The target is the bacterial protein Uma4, or possibly one domain of it.

Target sequence: MILDKFLNLQGTCIQGYRHLENIGIVCRIESKSQKAICPRCGLESDELHQNHRHLVKDLPISGQPVYLQVNRRQFKCGNCQKPFSEELDFVAKKRTYTKRLAENILEQLKEGDILNVSRRNDVTEEEIQRMIEDIAEEITETDLSKLKRLGIDEIALVKGQKNYCREVQFQVRKR

Starting minibinder: DEEDDFDEEWLRRDGSSPRFRRLNRAFNRAWERRERNGGDDDEDEDELLLMLLEEDERERRRR

This is the structural model for those sequences.
């Protein structure tokens, strides 16, 4: 399906899509794998425990908003004897926007303010704050070259404090 | 040890907009109905989604 190539969501396939006037493009997404890796012990599980379906915002296509209908499956780990939620590469846990949407919004903040970016992208200021917090945590564990690409001041992010995210927010806005 | 990742309460704590939460509720209701009915008619699902969103909008205006 040609839309799979445009979405380029690793490990998934599109089961269907539709265009709803005044909403946008809505894509049903399913994982290709029947298994998931337990984050506690690293062993695979194929014992489906529960399905959790919700929408995730993604980058627009030709100016049209894109929503993904995802199923975040919970599996039961045979070793830990506890359920766990599968991890999806394109969206973080407890987030309703793709990682790439978050990256794009942070890029927009280089030349705009939070309120304007929030309105243009149909995300809240609170969601933008969460995006900034997520990248700050990622940087303490990852190569600083990603900061250069995003234009975020690496000195302000290295401190690792809660007020740290406020400093990133101001610097991303305008230097 | 409860994994409570996907109830509407965590969506409010995550800061998503009221509009997005309404869309999410409508899609979840339609998705559940589709699964009960064997999951084969997208046109009916679209009509249900639009109806649910319209009902939700009218109820908010009455307040």
């Amino acid at each position: 399906m040609i839309l799979d190539k445009f979405l380029n969501l690793q490990g998934t396939c599109i089961q269907g899509y539709r265009h709803l006037e005044n909403i946008g493009i809505v894509c049903r997404i399913e994982s290709k794998s029947q298994k998931a890796i337990c984050p506690r012990c690293g062993l695979e599980s194929d014992e489906l425990h529960q399905n959790h379906r919700h929408l995730v915002k993604d980058l627009p296509i030709s100016g049209q908003p894109v929503y993904l209908q995802v199923n975040r499956r919970q599996f039961k780990c045979g070793n830990c004897q506890k359920p766990f939620s599968e991890e999806l590469d394109f969206v973080a846990k407890k987030r309703t926007y793709t990682k790439r949407l978050a990256e794009n919004i942070l890029e927009q903040l280089k030349e705009g303010d939070i309120l304007n970016v929030s309105r243009r992208n149909d995300v809240t200021e609170e969601e933008i704050q969460r995006m900034i917090e997520d990248i700050a945590e990622e940087i303490t564990e990852t190569d600083l070259s990603k900061l250069k690409r995003l234009g975020i001041d690496e000195i302000a992010l290295v401190k690792g404090q809660k007020n740290y995210c406020r400093e990133v927010q101001f610097q991303v806005r305008k230097r | 040890d409860e994994e409570d990742d996907f109830d509407e309460e965590w969506l409010r704590r995550d800061g998503s907009s009221p509009r997005f939460r309404r869309l999410n509720r409508a899609f979840n209701r339609a998705w559940e109905r589709r699964e009960r009915n064997g999951g084969d008619d997208d046109e009916d699902e679209d009509e249900l989604l639009l109806m649910l969103l319209e009902e939700d909008e009218r109820e908010r205006r009455r307040r």

All structures and binding outcomes here come from computation, and none has been measured.

The first mutant carries D5E in the binder and is predicted to bind about as well as the starting design. This loop aspartate only grazes the target's S85 and K94, and glutamate grazes K94 alone. The same charge on a longer side chain seems to matter little here, and the starting design remains the parent sequence, meaning the best design so far.

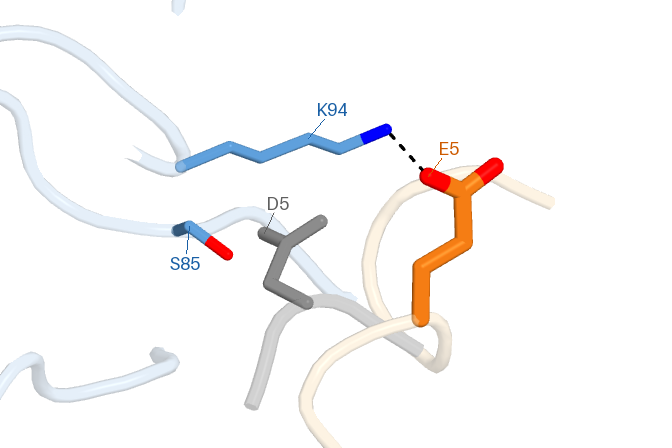
D5E with target S85 and K94, showing the old side chain in gray, the new one in orange and target residues in blue. These views use one predicted model apiece and draw its polar contacts as dashes; only those that persist from model to model count as bonds in the text.

F6N leaves predicted binding essentially unchanged. The binder's loop phenylalanine rests against target H52, H54 and R72, whereas asparagine finds no lasting partner. Elsewhere, binder N28 gains a hydrogen bond to the backbone of target R53, and binder L53 meets target I23. These gains may offset the missing ring, or the ring may contribute little. The substitution is not kept.

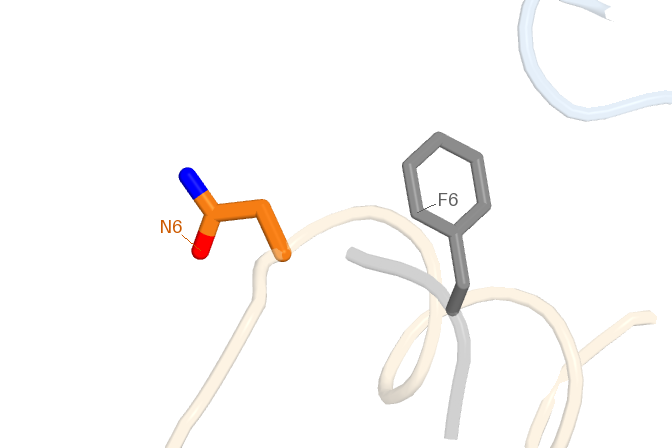
F6N, with the old binder overlaid on the new pose and no target residue near enough to draw.

The F20N mutant is predicted to bind worse. From helix 2, binder F20 nestles among target L55, K57, Y67 and T96, where aliphatic carbons and a tyrosine ring offer good company for a phenyl group. The smaller, polar asparagine only skims target K57, Y67 and E127. New contacts elsewhere, including a salt bridge from binder E45 to target R28, apparently cannot replace the lost packing, so F20 stays.

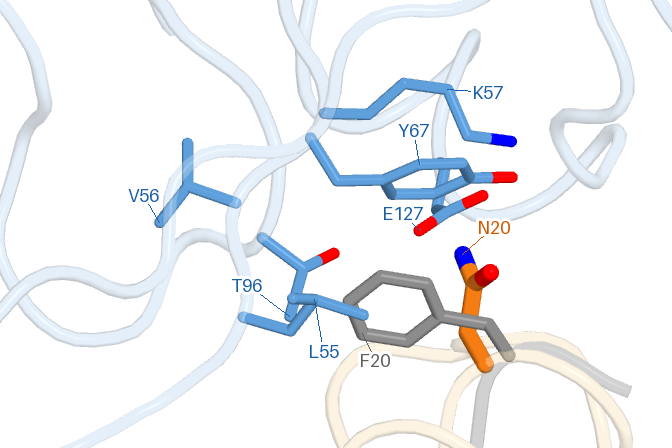
F20N among target L55, V56, K57, Y67, T96 and E127.

With W31Y, the binder is predicted to bind neither better nor worse. The helix 2 tryptophan lies against target R53 and Q69. Tyrosine gives up Q69 but keeps the packing against R53 and adds a hydrogen bond to it. That looks like an even trade between two aromatic side chains, and the parent sequence retains W31.

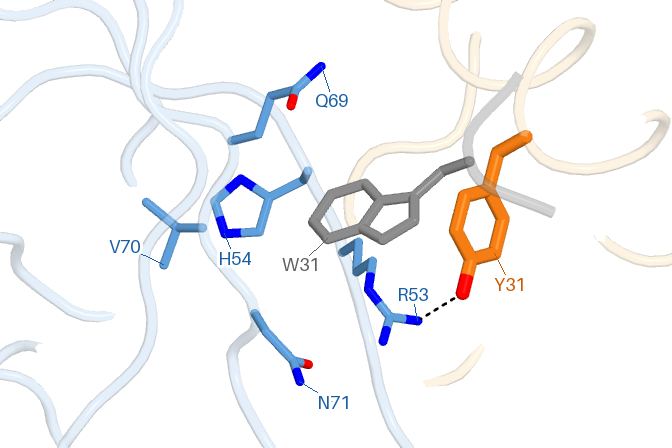
W31Y beside target R53, H54, Q69, V70 and N71.

F20D gives a mutant predicted to bind worse than the parent sequence. Aspartate forms a salt bridge with target K57, but loses the ring's packing against L55, K57, Y67 and T96 and brings a negative charge close to target E127. An ion pair is probably poor compensation for nonpolar contact at this site, especially with a like charge nearby. The mutant is dropped.

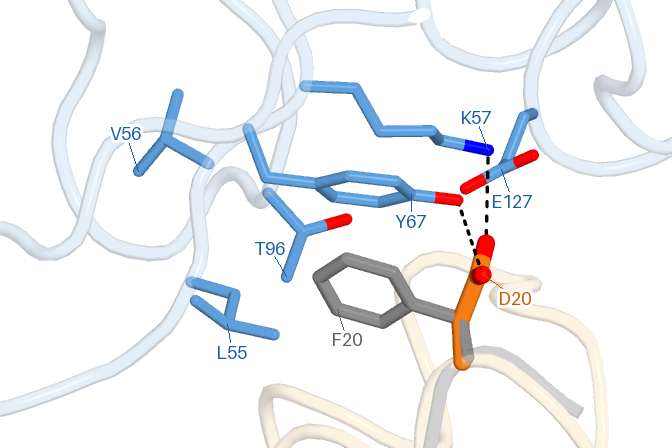
F20D among target L55, V56, K57, Y67, T96 and E127.

Predicted binding holds steady with F6Q. Like asparagine, glutamine loses the contacts with target H52, H54 and R72, and this time nothing is gained elsewhere. Together, the two mutants suggest that binder F6 contributes less in this background than its contacts would imply. The parent sequence is unchanged.

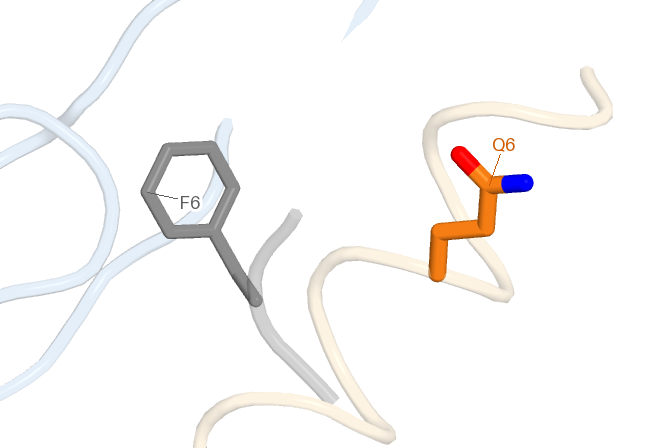
F6Q, with the old binder superimposed on the new pose and no target residue within drawing range.

The L49V mutant is predicted to bind better. On helix 3, leucine has only glancing contact with target R18 and L20, and valine has similarly light contact with target I23. More happens elsewhere: binder F6 gains packing against target K94 and T96, and binder E45 gains a hydrogen bond to target Q69, while binder W10 leaves T96. The shorter side chain may let the helices settle differently, though its own contacts do not explain the gain. L49V joins the parent sequence.

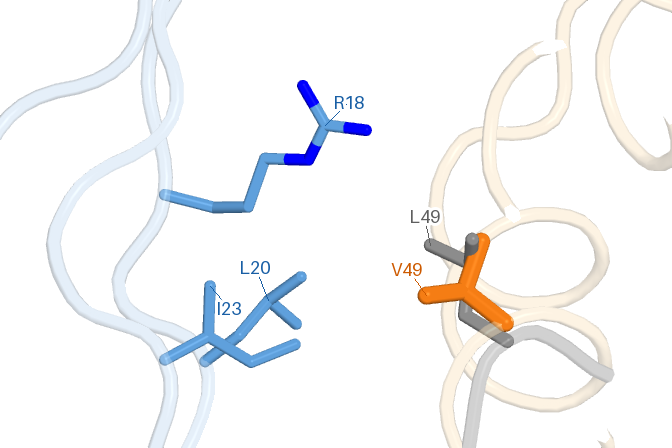
L49V near target R18, L20 and I23.

Made on this new parent sequence, L23G is predicted to bind far worse. The binder's helix 2 leucine sits against target I23 and Y67, and with glycine the binder can no longer be placed reliably on the target. Glycine both removes a hydrophobic side chain and tends to destabilize helices, so either effect could be responsible. L23 is retained.

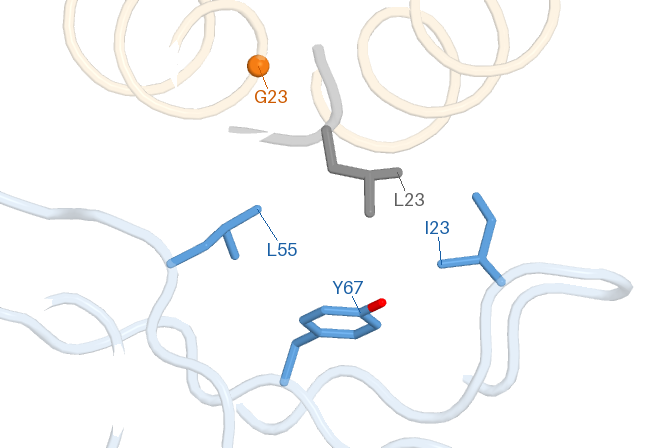
L23G with target I23, L55 and Y67.

For F20V, the prediction is much worse binding. Of the patch formed by target L55, K57, Y67 and T96, valine manages only a faint touch on Y67. The binder shifts, making some new contacts through W10 and L23, but its F6 leaves target K94 and T96 and its E45 loses a salt bridge to target R18. Taken with the asparagine and aspartate mutants, this suggests that position 20 needs the size and shape of the ring as well as its hydrophobicity. F20 stays.

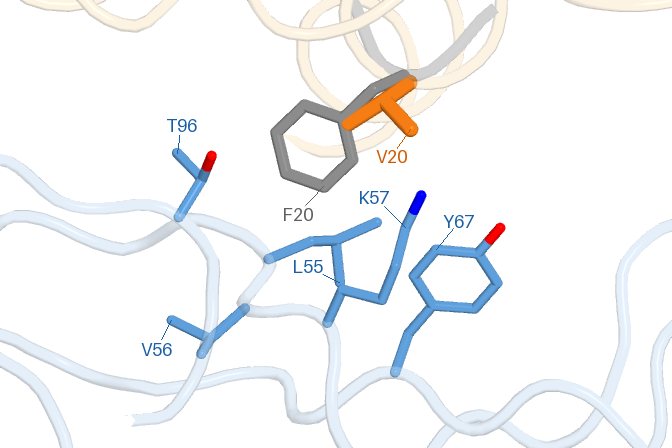
F20V among target L55, V56, K57, Y67 and T96.

D4Q makes no appreciable difference to predicted binding. Neither side chain at this binder loop position stays in touch with the target, which is probably why the charge can be removed. A salt bridge appears between binder E45 and target R28 without an evident benefit, and the substitution is left out.

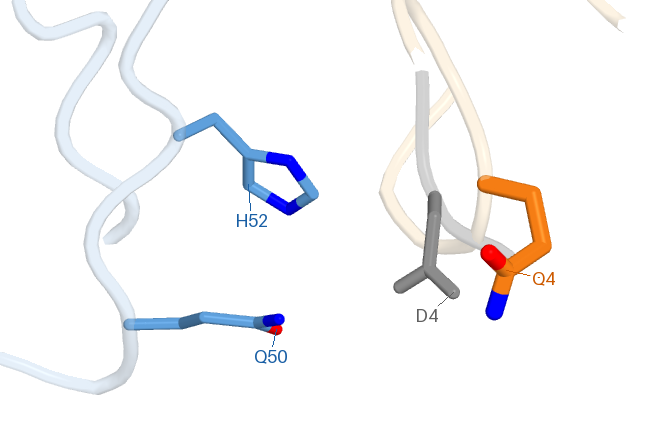
D4Q with target Q50 and H52.

The binder is predicted to bind worse with R19V. Its helix 2 arginine donates a hydrogen bond to the backbone of target N22 and forms a salt bridge with target D122. Valine can do neither and merely brushes D122. Among other changes, binder F6 loses contact with target R72. The loss of arginine's reach and charge is the likeliest cause, perhaps compounded by valine's lower helix propensity, and R19 is kept.

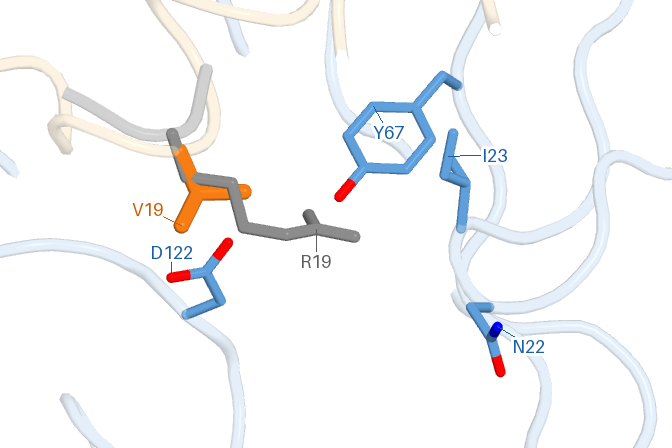
R19V beside target N22, I23, Y67 and D122.

E35G is also predicted to bind worse. The helix 2 glutamate pairs with target R53, while glycine has no stable contact. Farther away, binder F6 loses target K94 and T96, and binder D14 loses its salt bridge to target R130, although binder R13 gains a backbone hydrogen bond there. The cost could come from the missing charge, a more flexible helix or both. The parent sequence keeps E35.

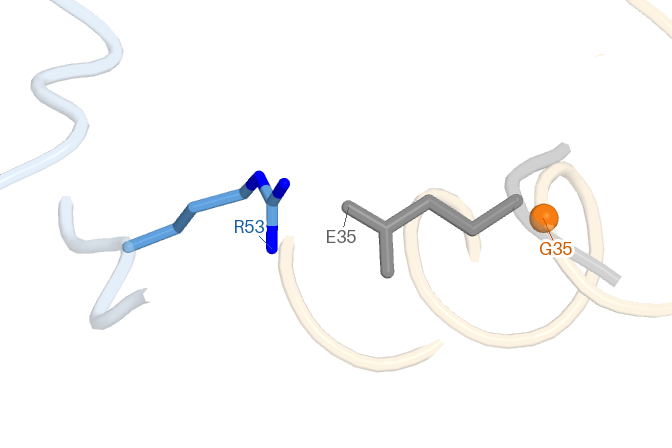
E35G next to target R53.

The charge reversal D40K is predicted to bind much like the parent sequence. Neither aspartate nor lysine in this binder loop engages the target consistently. Binder N24 gains packing against target L55, and target Q69 exchanges its hydrogen bond with binder E45 for a backbone hydrogen bond with binder F27. These rearrangements seem to amount to little, and D40K is not adopted.

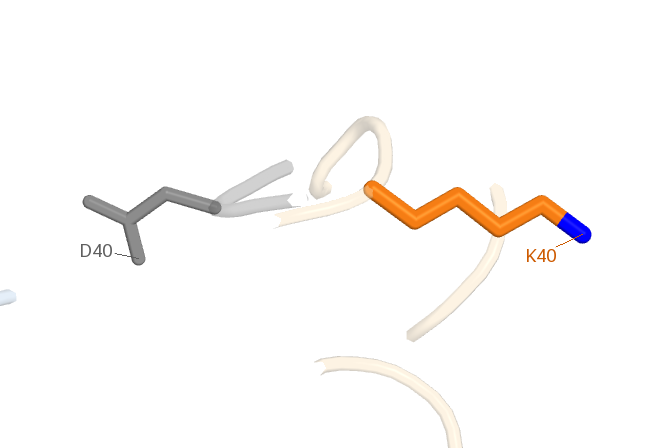
D40K, with the old binder overlaid on the new pose and no target residue near enough to show.

At the same position, D40L is predicted to bind better. Leucine makes no persistent target contact either, and the only change elsewhere is that binder F6 loses target R72, so the contacts do not account for the result. Since lysine made no difference, simply removing the negative charge is unlikely to be the whole explanation. An effect on the loop's own conformation is possible. The parent sequence now carries D40L/L49V.

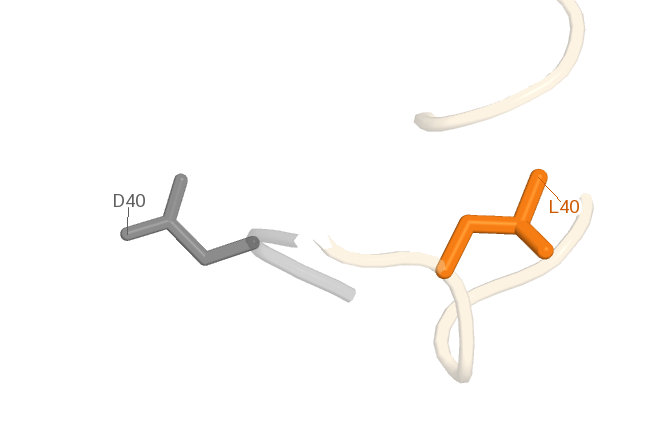
D40L, with the old binder superimposed on the new pose and no target residue close enough to appear.

F27L yields a mutant predicted to bind worse. From helix 2, binder F27 covers a largely hydrophobic patch made of target L20, V26, L55 and Q69. Leucine keeps the others but no longer reaches target L20, and a new contact between binder L23 and target L55 does not rescue it. The broader ring probably fills this space more completely, and it is retained.

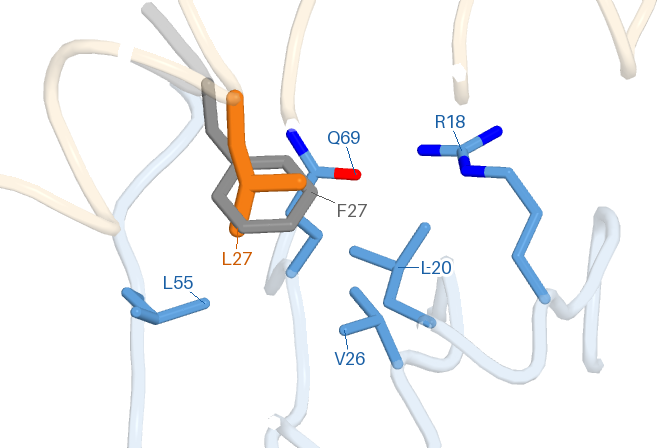
F27L among target R18, L20, V26, L55 and Q69.

Worse binding is predicted for F27Y as well. Tyrosine touches the same target residues as phenylalanine, L20, V26, L55 and Q69, and binder L23 again picks up target L55, so no lost contact explains the outcome. The added hydroxyl may be costly to bury or awkward to fit. With leucine also disfavored, the site appears selective for phenylalanine, which stays.

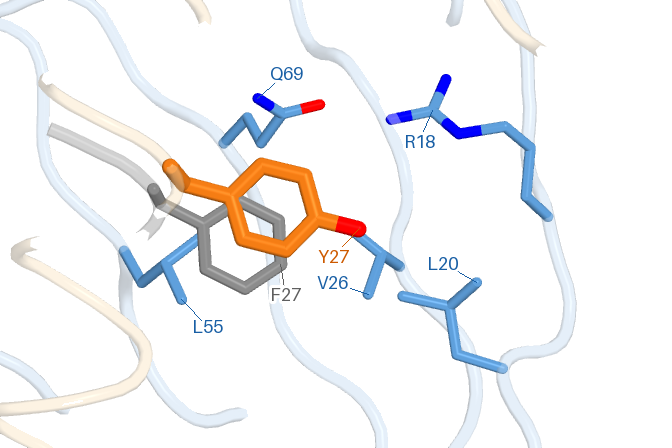
F27Y among target R18, L20, V26, L55 and Q69.

The N24S mutant is predicted to bind better. Asparagine on helix 2 donates a hydrogen bond to the backbone of target L55, whereas serine only grazes that residue. Meanwhile, binder D42 on helix 3 gains a backbone hydrogen bond with target R28. One reading is that the smaller side chain allows a better overall fit, worth more than the hydrogen bond it gives up. N24S is carried forward.

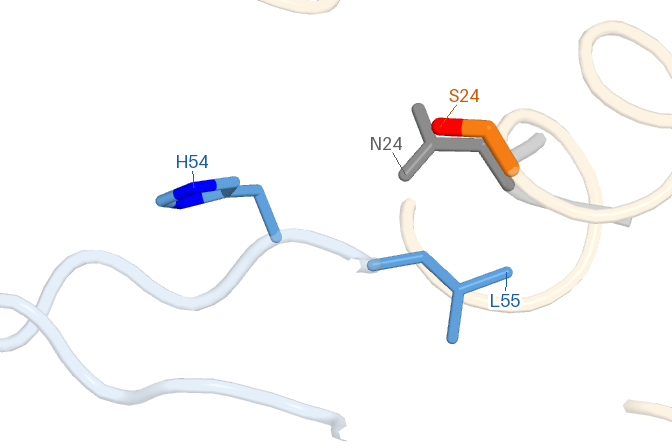
N24S beside target H54 and L55.

The best design overall is N24S/D40L/L49V. It is predicted to bind far better than the starting design, and its interface is modelled with confidence.

Final sequence: DEEDDFDEEWLRRDGSSPRFRRLSRAFNRAWERRERNGGLDDEDEDELVLMLLEEDERERRRR

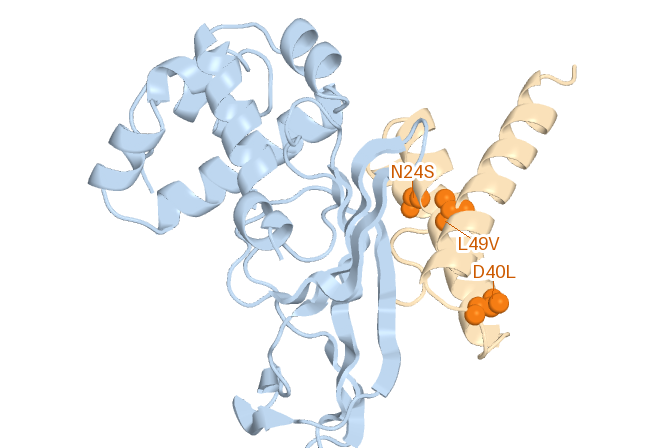
The whole final complex, with the target in pale blue, the binder in pale orange and the N24S/D40L/L49V side chains as orange spheres.

Against Uma4, the predictions favor a hydrophobic face on binder helix 2. That means phenylalanine at 20 against target L55, K57, Y67 and T96, leucine at 23 against target I23 and Y67, and phenylalanine at 27 against target L20, V26 and L55. Around that face they favor complementary charges, with arginine at 19 facing target D122. Glutamate at 35 is preferred to glycine, although its salt bridge to target R53 is not seen in the final model. On helix 3, binder D42, E45 and D46 pair with the basic patch at target R18 and R28, but these positions were never varied.

The predictions also favor serine at binder position 24, leucine at 40 and valine at 49. All have little or no direct contact with the target, so such positions are worth exploring. Tyrosine serves about as well as tryptophan at 31, and positions 4 to 6 tolerate the substitutions tried. What the predictions advise against in the binder is a smaller side chain at 20, whether polar, acidic or hydrophobic, along with leucine or tyrosine at 27, valine at 19 and glycine at 23 or 35.